# Reading an antibody interface with a desulfoferrodoxin domain protein

The target is a desulfoferrodoxin ferrous iron-binding domain-containing protein from Methanosphaera, possibly a single domain of it.

Target sequence: MVDFDFTNIIQCKNSGNVMELIYPGPTVDVNHVNIVEAKTEGEGEAKHLPVITRVDDGYTVKVGDIEHPMDEDHYIAVIEIIADGQVHKQYLKPGDKPEATFKIPEAENITAREFCTKHGLWQV

Starting antibody Fv: VH: QVQLVQSGAEVKKPGASVKVSCKAFGYTFSFYAIHWVRQAPGQGLEWVGWILFYKGRTNYAQKFQGRVTMTRDTSISTAYMELSRLRSDDTAVYYCARTDYARYYFDIWGQGTMVTVSS VL: DIQMTQSPSSVSASVGDRVTIACRASESIGDYLNWYQQRPGKAPQLLIYAANALQSGVPSRFSGSGSGTDFTLTINSLQPEDFATYYCQQSESTPKTFGGGTKLEIK

A model of the two together, with the target as the first chain:
Amino acid sequence: MVDFDFTNIIQCKNSGNVMELIYPGPTVDVNHVNIVEAKTEGEGEAKHLPVITRVDDGYTVKVGDIEHPMDEDHYIAVIEIIADGQVHKQYLKPGDKPEATFKIPEAENITAREFCTKHGLWQV
Amino acid sequence: QVQLVQSGAEVKKPGASVKVSCKAFGYTFSFYAIHWVRQAPGQGLEWVGWILFYKGRTNYAQKFQGRVTMTRDTSISTAYMELSRLRSDDTAVYYCARTDYARYYFDIWGQGTMVTVSS
Amino acid sequence: DIQMTQSPSSVSASVGDRVTIACRASESIGDYLNWYQQRPGKAPQLLIYAANALQSGVPSRFSGSGSGTDFTLTINSLQPEDFATYYCQQSESTPKTFGGGTKLEIK
């Protein structure tokens, strides 16, 4: 039995669709989905690891410290910030800047993650 | 013009060390990783490892763990590969090649540095 | 480690011929497959990335196909400058691994 968190990202093995798990059922069928493990380091870290910056009324998340491309066939599809039990999302499309600003109160525990269409899930 | 220029050929005895340099021109050195790839005479290509400029993080092929050290000096846009405890089967041309952090291919290669290990 | 098997190890062909080179990965690498050309005495040069995308400046007679474990490089209408050794390389994971090479000789 694989241990699931409510914030897990899963991917269908057959279709490749990437999904957010809202509620795990009594038995999760690991034969049909993969839990997408977020990368925190690696070859592409300079352009994939989110960079969180405190701003006047929230946080800005950039992907990454060096700007990631936003091409039709290779882009950052979503930026998320997880703070104080809430998940905030900004969906992006090709041509957008790979960043998002979230108007939320200052938080003690804050995580950001992003999904690259080619290189998967990354978090800081 | 974007290019990587490597240091000249080296002849070493078994047990010695060699340090090969790779200087970048025509692009922002810090925006790319450097990989090292070697080719023994008449043989194919073998990946040695990479170094990321961003934090100096390295990753080495298992067979070189403990013998290879990759470093960089960002002030002169130069990467280095040092291989120690040389043996005859380390004789090869050593290439540096750059990789974009979002695109994992070797788009620019240095000219290669021949390292010959002989008694 | 992901093993890359390349075939044939050499091929002789004439100018104008169509040449196909195969590359097989020991496990799925998606489309993370690159092709390089190495002319005698020279460093390798990138031809194709992401299995089928041509690098800037590469003639359209070169093409790549495949995904998963089976990939091909095709050269249509072979030219004299295409005499070289060709390598496939997986970029899915470290260590990066190369095929054994295919030496293309002109008859």

The antibody sits on a surface made mostly of loops. One stretch of the target runs from Glu41 to His48, mixing glutamates and glycines with a short helix that carries Lys47. A second, from Asp65 to His74, places the nonpolar Ile66 and Pro69 among aspartates. Lys118, His119 and Trp122 complete the site.

Antibody residues carry H: for the heavy chain or L: for the light chain and are numbered sequentially along each. Residues without a prefix belong to the target. Each variant is built from, and compared with, the best design so far, called the reference. All structures and binding outcomes here are computed predictions, and none has been measured.

## CDR-L3 and CDR-H2 around Glu43

The first variant is L:K96T, and its predicted effect is strongly negative. In the reference, L:Lys96 of CDR-L3 forms a salt bridge with Glu43, a target residue that also takes a hydrogen bond from H:His35. Threonine is short and neutral, so it probably leaves that carboxylate without a countercharge. The variant cannot be placed reliably on the target, which leaves its own contacts unknown.

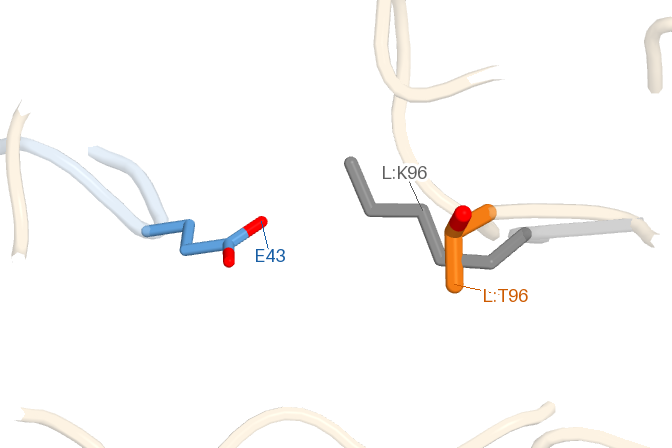
L:K96T beside Glu43, with the old side chain in gray, the new one in orange and the target in blue. In every panel, a dashed line is a polar contact in that particular model; the text goes by what most predictions agree on, which may be fewer bonds.

With H:W50N, the antibody is expected to be a much weaker binder. H:Trp50, in CDR-H2, lies against Gly42 and Glu43. Because glycine has no side chain, a broad ring can come close to the backbone there. Asparagine offers far less surface, a likely reason why no dependable binding arrangement emerges.

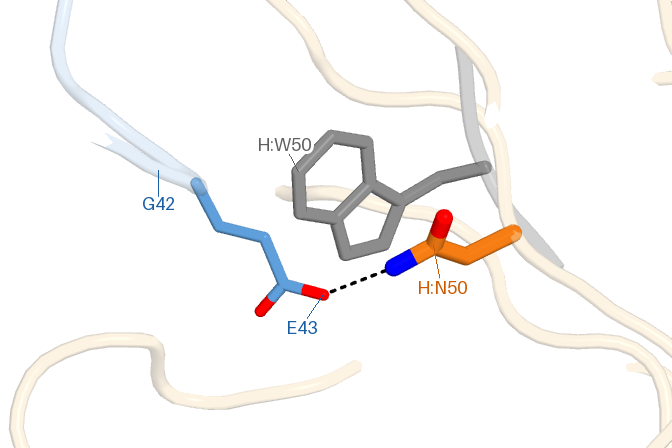
H:W50N with the target's Gly42 and Glu43.

L:K96V has a large negative predicted effect. Valine replaces the lysine that pairs with Glu43, and the geometry of the complex becomes uncertain. Valine is nonpolar and threonine polar, yet they fare alike, which suggests that what matters is the charge and reach they both lack. The starting design remains the reference.

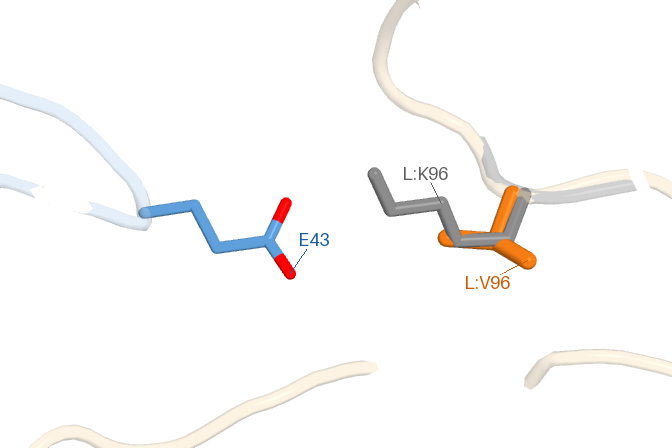
L:K96V near Glu43, overlaid on the reference pose.

## CDR-L1 beside Lys118

Next comes L:Y32F, and the predicted effect is positive. L:Tyr32 rests against Lys118 and hydrogen bonds to its backbone. Phenylalanine gives up that bond, but its ring touches His119 as well as Lys118. A hydroxyl must shed water to bond across an interface, so its net value can be small, and here the added packing may be worth more. This variant becomes the reference.

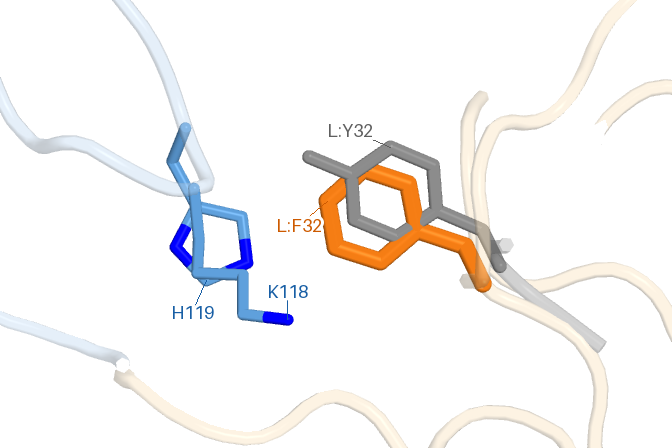
L:Y32F with the target's Lys118 and His119.

## Along CDR-H3

The H:A102T variant is expected to bind far more weakly. The methyl group of H:Ala102 nestles against Lys47 and Pro69. Threonine branches right next to the backbone and may be too bulky for that space, although without a trustworthy model of the new complex, crowding remains an inference.

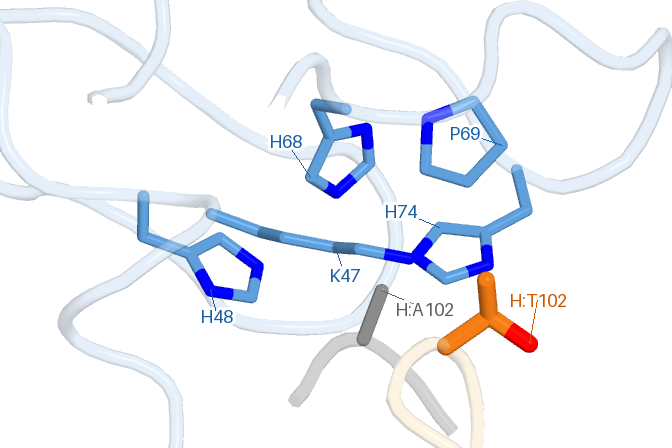
H:A102T overlaid on the reference pose, among Lys47, His48, His68, Pro69 and His74.

One position earlier, H:Y101S has a sharply negative predicted effect. H:Tyr101 spans neighboring stretches of the target, touching Gly44, Ala46 and Lys47 in one and Ile66 in the other. Serine keeps a hydroxyl but has no ring to cover that surface. This loss plausibly explains why the variant finds no well-defined position on the target.

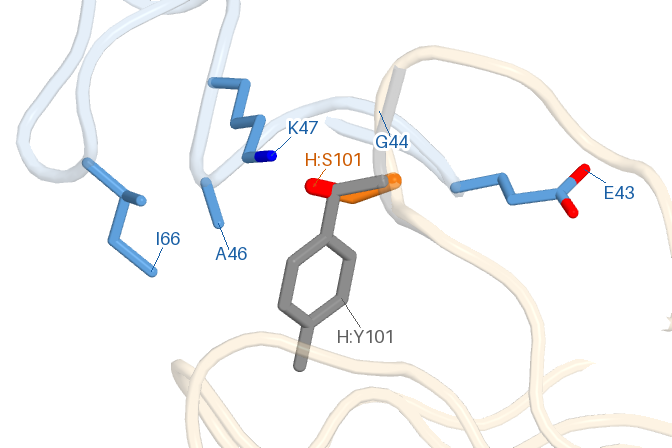
H:Y101S with Glu43, Gly44, Ala46, Lys47 and Ile66.

For H:R103S, the prediction is a much weaker binder. H:Arg103 makes a salt bridge with Asp71, in an acidic loop that suits a long, positively charged side chain. Serine supplies neither the length nor the charge, which is the probable cause, though its contacts cannot be assigned with confidence. None of these CDR-H3 substitutions is kept.

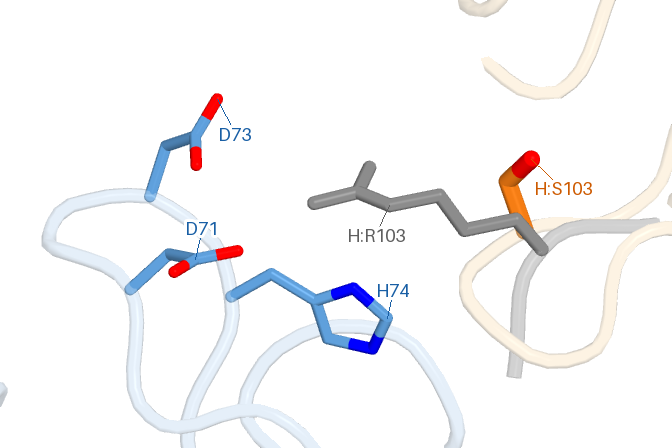
H:R103S overlaid on the reference pose, near Asp71, Asp73 and His74.

## The loops facing Glu43 to Lys47

L:T94E, in CDR-L3, is expected to give a stronger binder. L:Thr94 only grazes Glu43, and the glutamate that replaces it brings a negative charge close to that acidic residue, which would normally be unfavorable. Elsewhere, H:Arg103 gains contact with Pro69, while H:Tyr104 loses its hydrogen bond to the Gly44 backbone. These contacts do not readily explain the improvement. The substitution joins L:Y32F in the reference.

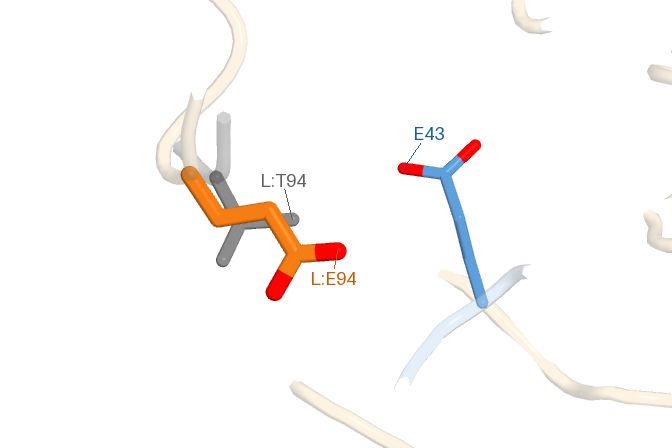
L:T94E beside the target's Glu43.

In CDR-H2, the predicted effect of H:L52R is strongly negative. H:Leu52 lies against Glu43 and Glu45, so arginine might look like a natural partner, yet the variant yields no reliable complex. Glutamate has a hydrocarbon stem as well as a charged tip. Leucine may fit against those stems in a space that cannot take a longer, charged side chain.

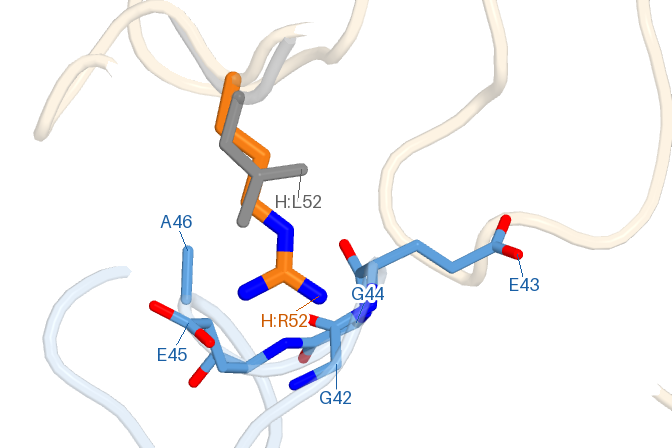
H:L52R overlaid on the reference pose, alongside Gly42, Glu43, Gly44, Glu45 and Ala46.

H:Y101F is expected to weaken binding greatly. Phenylalanine retains the ring of the tyrosine that meets Gly44, Ala46, Lys47 and Ile66, but the antibody's placement still becomes uncertain. No hydrogen bond is assigned to the tyrosine's hydroxyl, so the contacts leave this result unexplained. Taken with H:Y101S, it suggests that the position needs ring and hydroxyl together. The same swap has the opposite effect at L:Tyr32, so even a conservative substitution has to be judged in its setting.

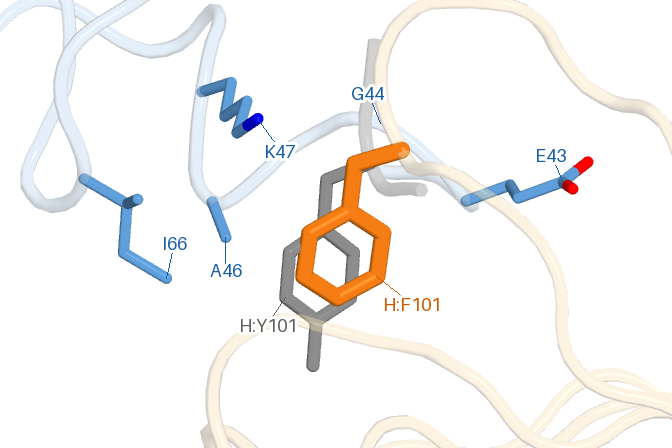
H:Y101F with Glu43, Gly44, Ala46, Lys47 and Ile66.

## CDR-L2 between Asp73 and Lys118

The next variant combines L:A50D and L:A53K, and its predicted effect is positive. Neither alanine makes a consistent contact with the target. Now L:Asp50 forms a salt bridge with Lys118, and L:Lys53 forms one with Asp73, although it also comes near the positive charge of Lys118. L:Phe32 regains contact with Lys118, which had lapsed in the reference.

The pair appears to extend the interface by matching a target base with an acid and a target acid with a base. Since the substitutions arrive together, neither can be credited alone. Both are carried into the reference.

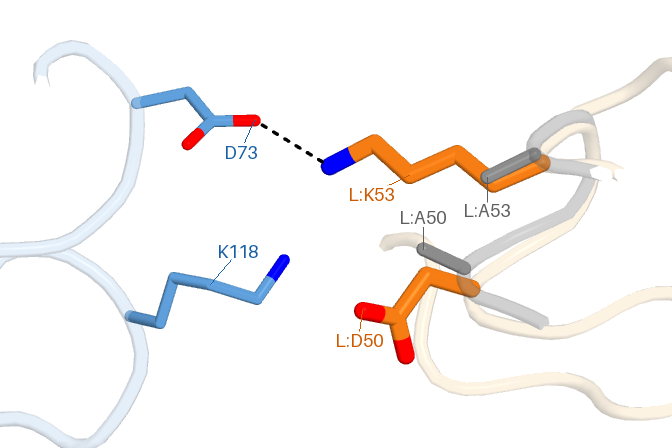
L:A50D and L:A53K with the target's Asp73 and Lys118.

## Both chains along Glu41, Glu43 and Glu45

Pairing H:R57K with L:K96T is expected to make a weaker binder. H:Lys57 preserves the arginine's salt bridges to Glu41 and Glu45, along with its packing against Glu45. L:Thr96 loses the bridge to Glu43, while L:Glu94 trades its close approach to that residue's charge for a hydrogen bond to its backbone.

The earlier result for L:K96T alone makes it the likelier cause, though H:R57K is never tested separately. The penalty is smaller this time, perhaps because the reference now has more support from the rest of the light chain.

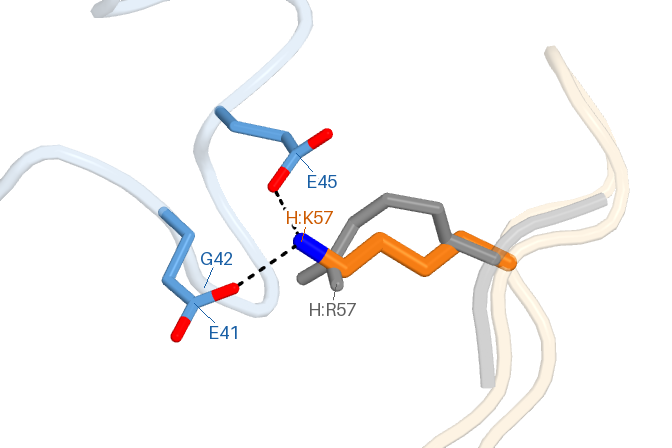
H:R57K with Glu41, Gly42 and Glu45.

The predicted effect of H:R57Y is negative. Tyrosine still leans on Glu45, but the arginine's salt bridges to Glu41 and Glu45 disappear, as does a nearby bridge between H:Lys55 and Asp65. Packing alone seems a poor replacement for positive charge beside these glutamates, and the reference keeps its arginine.

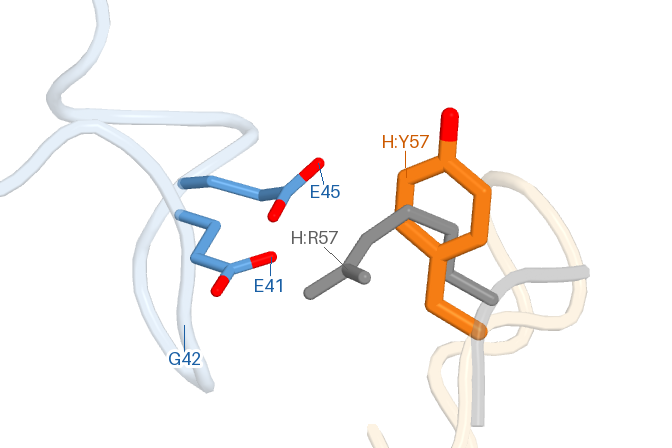
H:R57Y with Glu41, Gly42 and Glu45.

A variant carrying L:E94G and L:K96L is also expected to bind more weakly. Glycine removes the negative charge near Glu43 and makes no lasting contact of its own. Leucine merely brushes Glu43 where lysine forms a salt bridge, and the link from H:Lys55 to Asp65 is lost too. The substitutions cannot be separated, but the outcome agrees with every other replacement of L:Lys96.

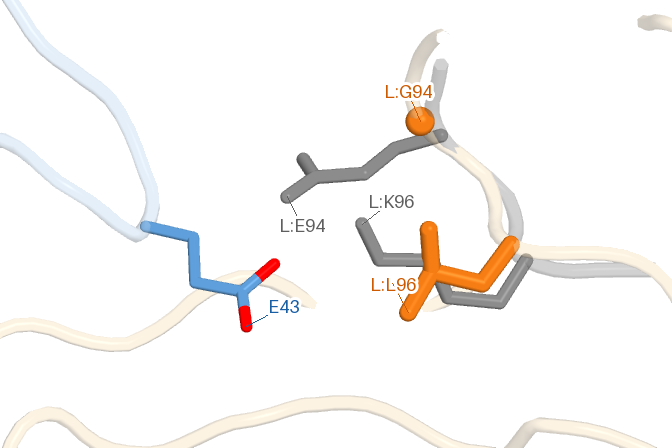
L:E94G and L:K96L around Glu43.

When H:R57Y is combined with H:Y104T, the predicted effect is strongly negative. H:Tyr57 again keeps only its packing against Glu45, and H:Lys55 again loses Asp65. In the reference, H:Tyr104 covers Glu43, Gly44 and His119 and has recovered its hydrogen bond to the Gly44 backbone. Threonine retains only the His119 contact.

The rest of CDR-H3 adjusts. The H:Ala102 backbone hydrogen bonds to His74, while H:Arg103 bonds to and rests against that histidine and is no longer near the charge of Lys47. These changes evidently do not compensate. The drop is larger than with H:R57Y alone, which points to a contribution from H:Tyr104 itself.

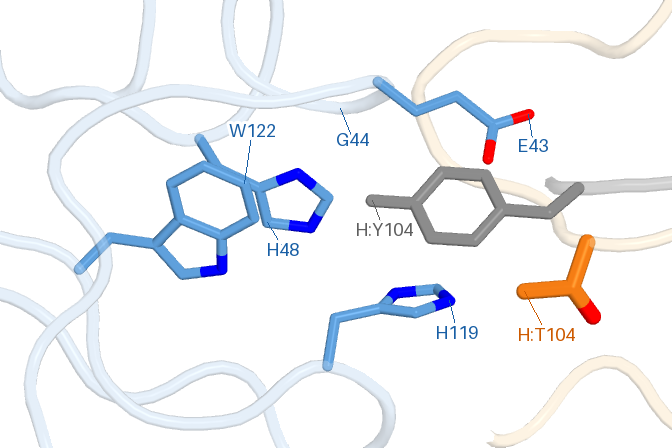
H:Y104T with Glu43, Gly44, His48, His119 and Trp122.

## The whole interface

The best design of the series carries L:Y32F, L:A50D, L:A53K and L:T94E, with an unchanged heavy chain. It is expected to be a much stronger binder than the starting Fv, and its interface is predicted with confidence.

Final sequence: VH: QVQLVQSGAEVKKPGASVKVSCKAFGYTFSFYAIHWVRQAPGQGLEWVGWILFYKGRTNYAQKFQGRVTMTRDTSISTAYMELSRLRSDDTAVYYCARTDYARYYFDIWGQGTMVTVSS VL: DIQMTQSPSSVSASVGDRVTIACRASESIGDFLNWYQQRPGKAPQLLIYDANKLQSGVPSRFSGSGSGTDFTLTINSLQPEDFATYYCQQSESEPKTFGGGTKLEIK

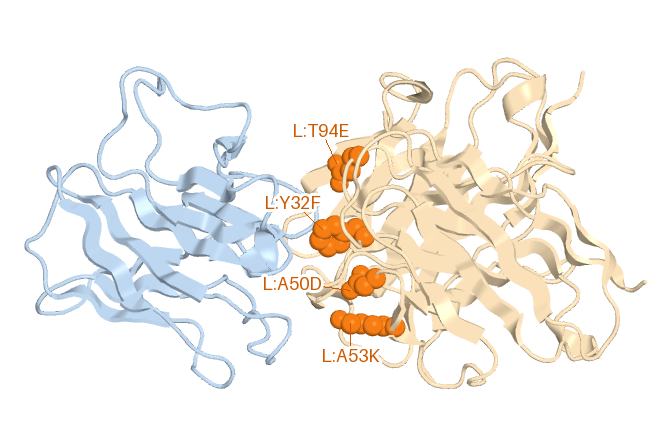
The final complex, with the target in pale blue, the antibody in pale orange and the side chains that differ from the start as orange spheres.

Against this target, the predictions favor a binder that covers the stretch from Gly42 to Lys47 with closely fitted side chains. That means large aromatics at H:Trp50 and H:Tyr104, a tyrosine complete with its hydroxyl at H:Tyr101, a nonpolar residue at H:Leu52 and a small one at H:Ala102. Beside Lys118 and His119, they prefer the plain ring of L:Phe32.

They also favor well-placed charges: L:Lys96 for Glu43, H:Arg57 for Glu41 and Glu45, H:Arg103 for Asp71, and the L:Asp50 and L:Lys53 pair for Lys118 and Asp73. L:Glu94 is preferred as well, for reasons that remain unclear.

The changes predicted to be costly are shrinking the heavy-chain aromatics, enlarging H:Ala102 and neutralizing the partners of the target's acids. Adding positive charge just because glutamates are close by is also best avoided, as H:L52R illustrates, since at that position the predictions favor nonpolar packing.